# Recognizing a charged helical surface on a copper-responsive regulator

A surface that mixes positive charge with nonpolar patches poses a double problem. A binder must bring carboxylates within reach of flexible lysines and arginines while fitting hydrocarbon against the rings and aliphatic groups between them. The copper-responsive transcriptional regulator of Granulibacter bethesdensis presents such a surface, here to a 73-residue minibinder.

Target sequence: MPDTPEPDHTHDHRGGLAIGEVSRLSGLPAKTIRYYEQAGLLPPPSRSDNQYRRYNHEVLERLRFLSTARGLGFPLQELKMLMALRSDPHRASREVKSLALKHIERLEIDIARLQTMRDTLQGLTAACAGDDCPACTILDALNSAGTHTQNGAGTKAPAPFCQTEPENRNNQ

Starting binder: MSVRSRARRLARAAIRELREAGVSPREIQYVREEVQIIFRIFDDDDDDDDDEFMDLLSDLLYSLVSELIRRAR

Modelled complex:
């Protein structure tokens, strides 16, 4: 009479993902997943008999959370705080909001810096004739490091000049 | 200069800046341990991951240095 082995409910092999499978399913490089594991953002995986990492399926939800937060620009150290708050059933939503508001403030500073860069170039471009002459207000502004940017004051720099026909200089 | 050499120079400069700002030796050791994780994971000759390596390292160093110097003031 053959003995039928009992199914072992503690050996749910659906929880055993190799790192290559986790990488494919999450869209993250395997080295990034290993970094998250060793940085404490993921629970340590078990090891197979061949010493390969085996992750349970919960790791995919953690990685989705981490990827979303990184996509919003959260720095790595704040991911640790976010993961702790995610796992804390007693968290106050104000703690998460505070992290988000701090990050929004950093983003606002970056936006303002980029807008200033764009506005500066728009002004220089509007002042440039865009012709075949070598004179260029954009290049003049870039060359003027350490001087004021009020181009057109012209006290020292000669007026931009293009070698043109005398008719352009004179009414005839 | 290789990416690994640039990364080592960046990490050493960050540690020096923390020390000069008066950050405690225990906190500096914490930064060293975090940096070592990245170096160990990317410690191979595979240049295909250089951008990922530098992105993670730069993010870690910038956030840690900025926070620890601010708190040491």
């Amino acid at each position: 009479m053959p003995d039928t082995p009992e199914p072992d409910h503690t050996h749910d092999h659906r929880g055993g993902l190799a790192i290559g499978e986790v990488s494919r399913l999450s869209g993250l490089p395997a080295k990034t997943i290993r970094y998250y594991e060793q940085a404490g953002l993921l629970p340590p995986p078990s090891r197979s008999d061949n010493q390969y990492r085996r992750y349970n399926h919960e790791v995919l939800e953690r990685l989705r959370f981490l990827s979303t937060a990184r996509g919003l620009g959260f720095p790595l150290q704040e991911l640790k705080m976010l993961m702790a708050l995610r796992s804390d059933p007693h968290r106050a939503s104000r703690e998460v909001k505070s992290l988000a508001l701090k990050h929004i403030e950093r983003l606002e500073i970056d936006i303002a810096r980029l807008q200033t860069m764009r506005d500066t170039l728009q002004g220089l471009t509007a002042a440039c004739a865009g012709d075949d002459c070598p004179a260029c207000t954009i290049l003049d502004a870039l060359n003027s490091a350490g001087t004021h940017t009020q181009n057109g004051a012209g006290t020292k720099a000669p007026a931009p000049f293009c070698q043109t026909e005398p008719e352009n200089r004179n009414n005839q | 200069m290789s990416v690994r050499s640039r990364a080592r120079r960046l990490a050493r400069a960050a540690i020096r800046e923390l020390r000069e700002a008066g950050v405690s030796p225990r906190e500096i050791q914490y930064v060293r341990e975090e940096v070592q994780i990245i170096f160990r994971i990317f410690d191979d000759d595979d240049d295909d991951d250089d951008d990922e390596f530098m992105d993670l390292l730069s993010d870690l160093l910038y956030s840690l240095v900025s926070e620890l110097i601010r708190r040491a003031r």

All structures here are computed, and every change in binding reflects a prediction model's assessment of the interface rather than a measurement.

The binder's second helix lies against target K31, R34, Y35 and Q38 and reaches K80. An acidic loop also meets K31, and the third helix runs past target P29, T32, R70, P75, L76 and Q77 toward K102. Each mutant is compared with the parent sequence, meaning the best design up to that point.

## L64D

The L64D mutant probably binds the target worse. In the parent sequence, binder L64 rests against target Q77 from the third helix. Aspartate only grazes target P75 and L76, while binder Y30 takes up contact with Q77. A short, charged side chain seems a poor substitute for leucine's nonpolar surface, and the edit is dropped.

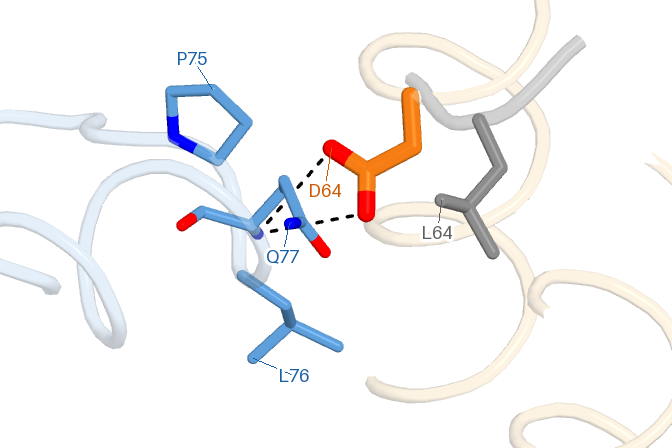
L64D near target P75, L76 and Q77, with the old side chain in gray, the new one in orange and target residues in blue. Each close-up shows one of several predicted models, with close polar atoms joined by dashes; only those that persist from model to model count as bonds in the text.

## D49Q

There is reason to expect that D49Q weakens binding. D49, in the binder's acidic loop, lies against target K31 and forms a salt bridge with it. Glutamine can hydrogen-bond but has no charge, and the mutant cannot be placed reliably on the target. The lost ion pair is the likely cause, so D49 stays.

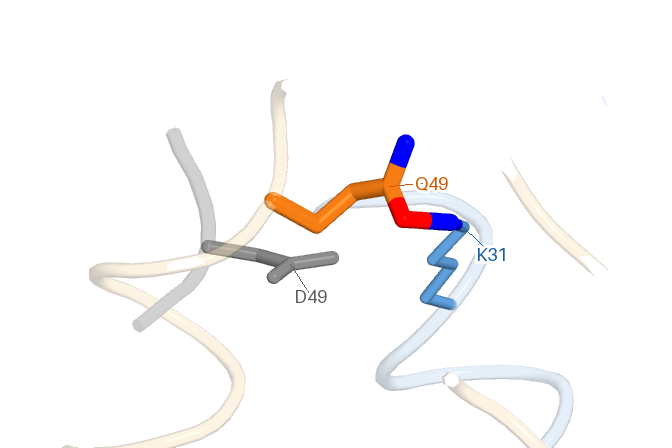
D49Q beside target K31.

## I41V

For I41V, the prediction is better binding. Binder I41, on the second helix, sits against target K31, R34 and Q38. Valine keeps these neighbors and adds Y35, despite being one carbon smaller. Trimming the side chain may let the helix settle closer to the tyrosine ring. I41V enters the parent sequence.

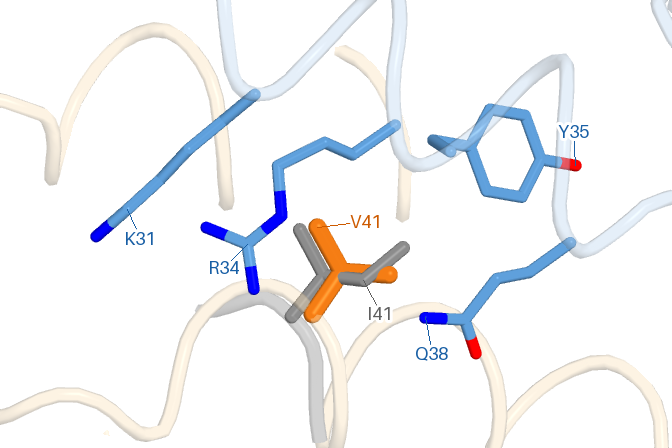
I41V among target K31, R34, Y35 and Q38.

## I38L

Relative to the parent sequence, I38L probably binds about the same. Either isomer at this second-helix position leans on target Y35, suggesting that the ring tolerates some variation in branching. Binder L60 loses its contact with target L76, at no evident cost. The parent sequence retains I38.

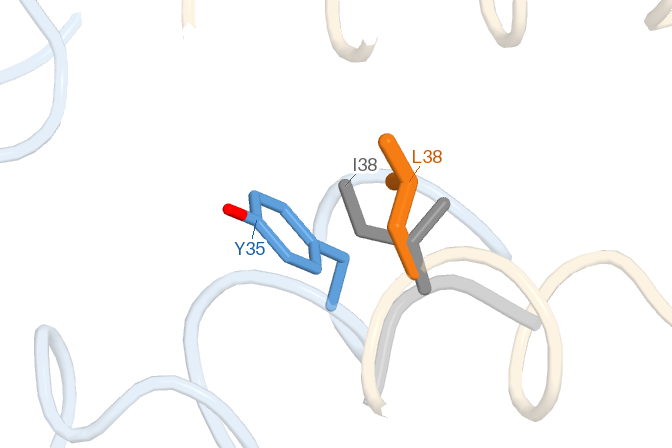
I38L against target Y35.

## I69V

The I69V mutant is modelled as engaging the target about as strongly as the parent sequence does. Neither residue, late in the binder's third helix, makes lasting contact with the target, which fits a neutral result. The contact between binder L60 and target L76 again disappears, and the edit is not kept.

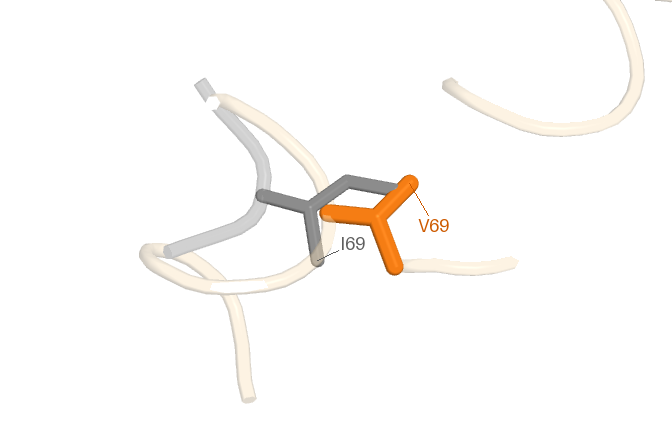
I69V, with no target residue near enough to be drawn.

## E34D

The E34D mutant binds far worse, according to the prediction. Binder E34 reaches from the second helix to a salt bridge with target K80, and aspartate preserves that pairing. Elsewhere, binder L64 leaves target Q77, while binder E52 gains contact with K31, including a backbone hydrogen bond. The shorter acid may hold its bridge only by shifting the binder. E34 remains.

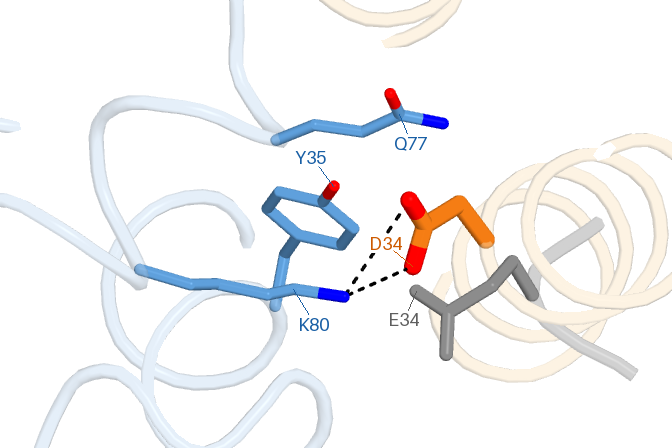
E34D with target Y35, Q77 and K80.

## D44I

D44I is expected to make binding much weaker. Like D49, binder D44 offers a loop carboxylate to target K31. Isoleucine cannot pair with an ammonium group, and the model finds no dependable binding arrangement. The lysine appears to need both aspartates, and the edit is discarded.

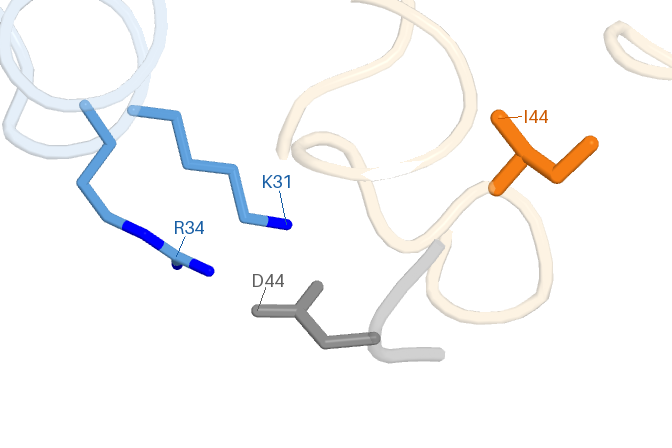
D44I laid onto the parent's pose, near target K31 and R34.

## D55Y

The computed verdict on D55Y is stronger binding. D55, on the binder's third helix, has no persistent partner on the target. The longer tyrosine hydrogen-bonds to target R70, and binder D59 gains a hydrogen bond to the backbone of target L76. Reach plausibly counts for more here than a negative charge that finds no partner. D55Y joins I41V in the parent sequence.

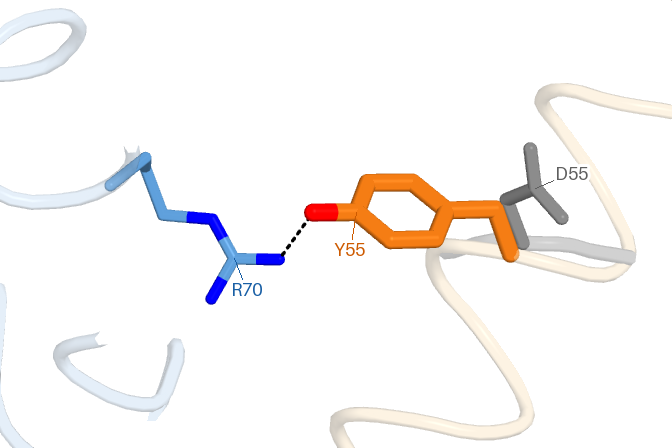
D55Y beside target R70.

## L64N

Compared with the parent sequence, L64N probably binds far worse. Leucine's contact with target Q77 dwindles to a glancing touch with asparagine. Since the neutral amide suffers as well as aspartate, charge alone cannot explain the preference. Leucine's size and nonpolar character are the likelier reasons, and it stays.

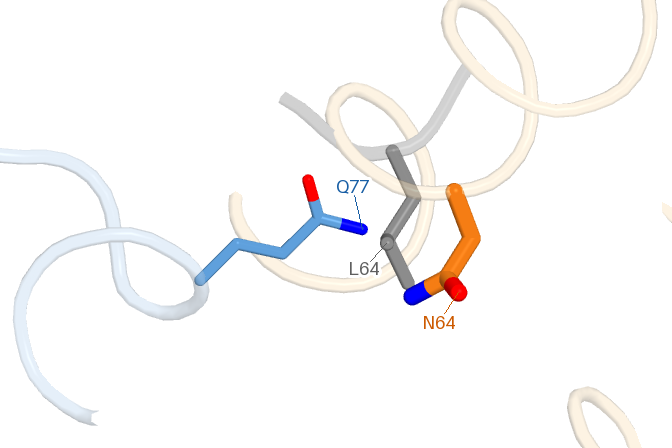
L64N beside target Q77.

## I37S/S63L

The I37S/S63L mutant is predicted to engage the target much less strongly than the parent sequence does. Binder I37, on the second helix, covers target Y35 and Q38. Binder S63, on the third, nestles against target P75 and Q77, with a backbone hydrogen bond to the latter. One edit removes nonpolar surface, the other adds bulk at a close approach, and no reliable complex emerges. This mutant cannot apportion the loss, and neither edit is kept.

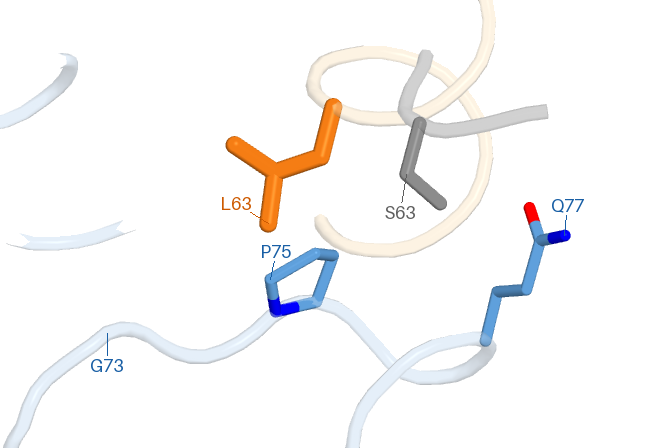
The S63L edit near target G73, P75 and Q77.

## V41W

The V41W mutant very likely has to be set aside, with far weaker binding predicted. Binder V41 fits among target K31, R34, Y35 and Q38, whereas tryptophan leaves the model without a settled placement. The indole is presumably too large for this space. With valine ahead of isoleucine and tryptophan far behind, the position appears to prefer a compact side chain, and V41 stays.

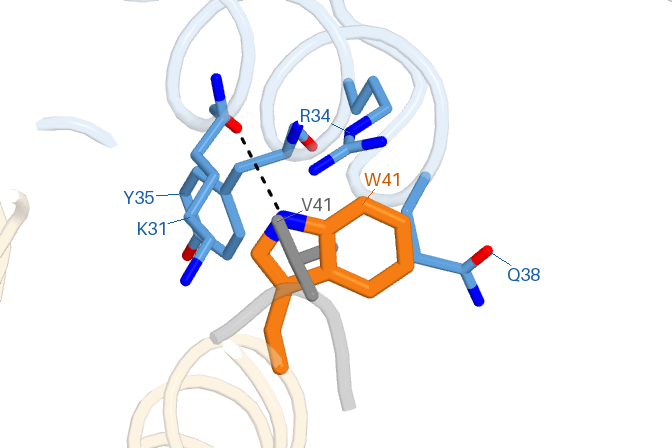
V41W among target K31, R34, Y35 and Q38.

## E34S/E52A

There is reason to expect much weaker binding from E34S/E52A. Serine at binder position 34 gives up the salt bridge to target K80. E52, early in the binder's third helix, contacts target P29 and hydrogen-bonds to T32, while alanine only brushes T32. Both edits shorten a side chain and remove a charge, so their effects cannot be separated. Both are dropped.

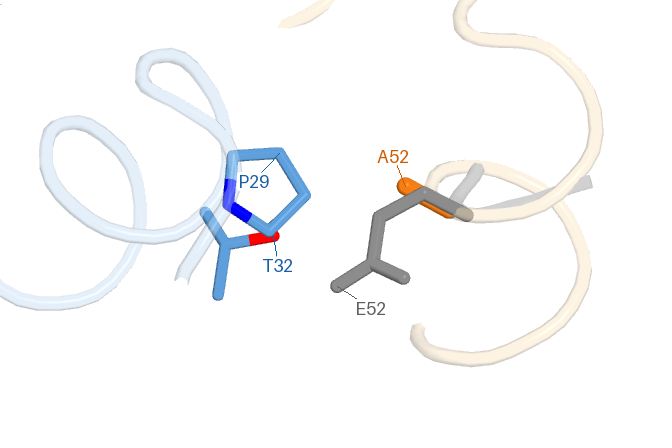
The E52A edit near target P29 and T32.

## R40E/E52L

For R40E/E52L, the call is improved binding in the model. Binder position 40, on the second helix, only skims target Q38 as either arginine or glutamate. L52 forfeits the hydrogen bond to target T32 but keeps contact with P29. Leucine may suit the nonpolar proline ring, and the charge reversal may suit a basic surface, but neither edit can be credited separately. Both enter the parent sequence.

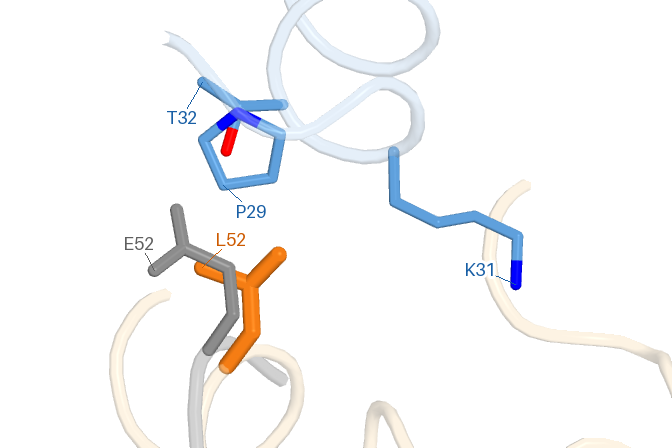
The E52L edit with target P29, K31 and T32.

## F42Y

Relative to the parent sequence, F42Y probably binds far worse. F42, on the binder's second helix, lies against target K31, but tyrosine scarcely reaches it. Binder D44 also loses its salt bridge to that lysine, although D49 gains some contact with it. The added hydroxyl seems to upset the arrangement of ring and carboxylates around K31. F42 is retained.

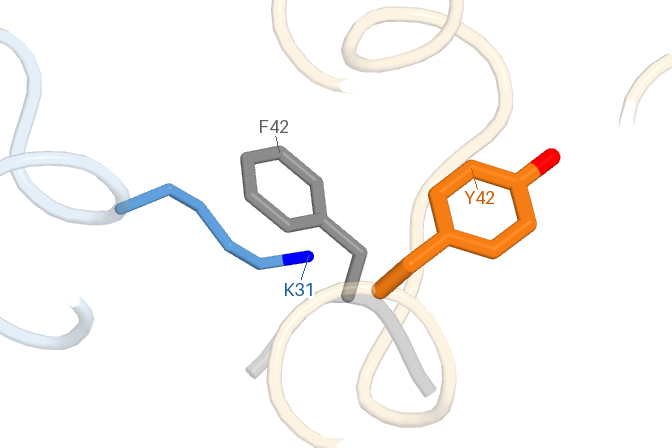
F42Y beside target K31.

## S63L

The S63L mutant is computed to engage the target far less strongly than the parent sequence does. Serine sits close to target P75 and Q77, and with leucine the binder has no trustworthy docked position, probably through crowding. This edit could therefore account for the earlier loss with I37S/S63L, leaving the effect of I37S unknown. S63 stays.

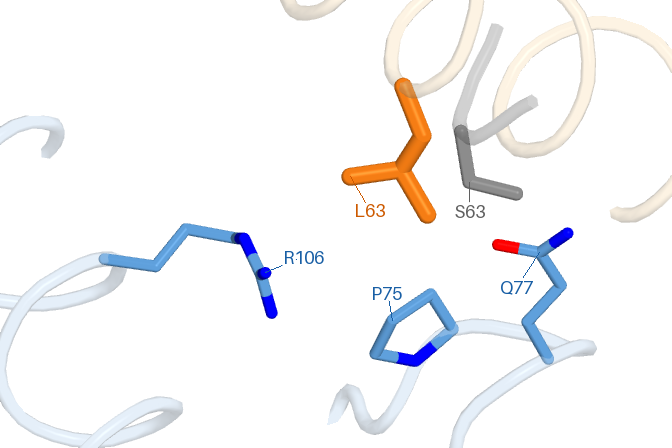
S63L near target P75, Q77 and R106.

## L60Y

The L60Y mutant probably binds the target far worse. Binder L60 makes a leucine-to-leucine contact with target L76 from the third helix, and with tyrosine the placement of the binder becomes uncertain. Earlier mutants lose this contact without apparent harm, so the difficulty more likely lies in accommodating a large ring with a polar tip. The edit is not kept.

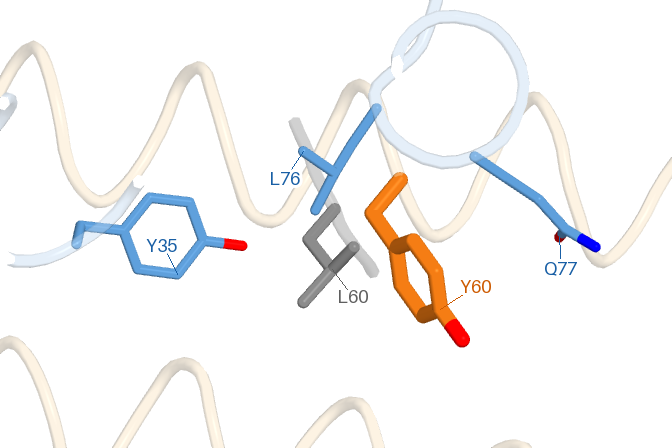
L60Y among target Y35, L76 and Q77.

## D59S

D59S is expected to weaken binding greatly. From the third helix, binder D59 forms a salt bridge with target R70, lies against target L76 and hydrogen-bonds to its backbone. Serine lacks the charge and some of the reach, and the model yields no convincing complex. The carboxylate appears to tie the arginine and the neighboring backbone to the binder, and it remains.

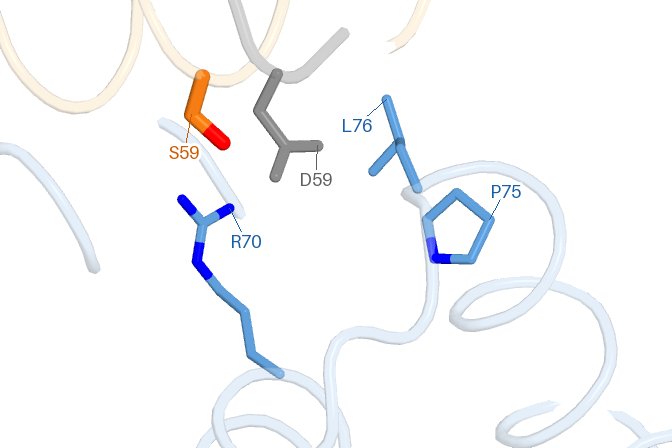
D59S with target R70, P75 and L76.

## L52E/D59S

The prediction for L52E/D59S is much weaker binding. Binder E52 trades leucine's contact with target P29 for contact and a hydrogen bond with T32, plus a salt bridge to target R70. Binder S59 keeps only the hydrogen bond to the L76 backbone. Binder Y55 and L56 gain contacts with target R70 and Y35 respectively, while V41 loses Q38. Supplying the arginine with an acid from another position apparently does not make up for D59, and both edits are discarded.

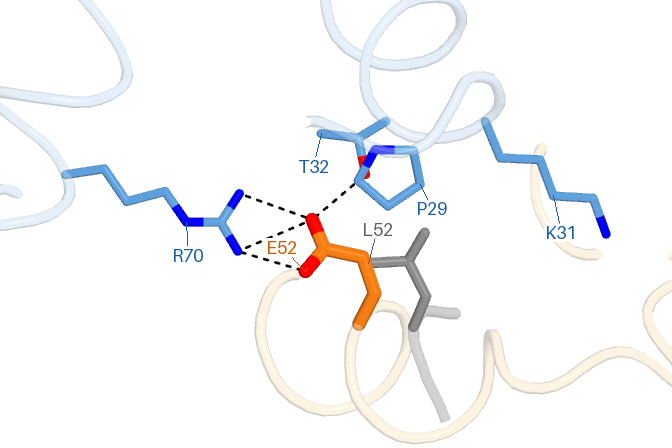
The L52E edit with target P29, K31, T32 and R70.

## The resulting design

The best design overall carries R40E/I41V/E52L/D55Y. It is predicted to bind far better than the starting binder, with a confidently modelled interface.

Final binder: MSVRSRARRLARAAIRELREAGVSPREIQYVREEVQIIFEVFDDDDDDDDDLFMYLLSDLLYSLVSELIRRAR

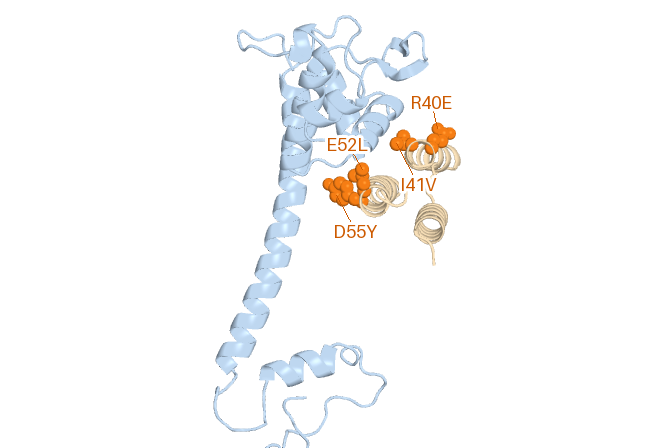
The final complex, with the target in pale blue, the binder in pale orange and the side chains that differ from the start as orange spheres.

## What this target wants from a binder

The predictions favor acids at particular places and of suitable length: binder D44 and D49 for target K31, D59 for target R70 and the L76 backbone, and the longer glutamate at position 34 for target K80. Y55 adds a hydrogen bond to target R70. Binder E67 pairs with target K102, which also lies near the like charge of binder R70, though neither binder position is tested.

Between these charges, the predictions favor closely fitted nonpolar groups: compact V41 among target K31, R34, Y35 and Q38, F42 against K31, isoleucine or leucine at position 38 against Y35, L60 at L76, and L64 at Q77. Binder I37 and L56 add further nonpolar contact, and L52 at target P29 is favored in combination with E40. Position 63 appears to need a small residue such as serine.

The changes to avoid, on these predictions, are neutralizing the acids at binder positions 44, 49 and 59, shortening E34, adding bulk at 41, 60 or 63, putting a hydroxyl on F42, and replacing L64 with a short polar residue.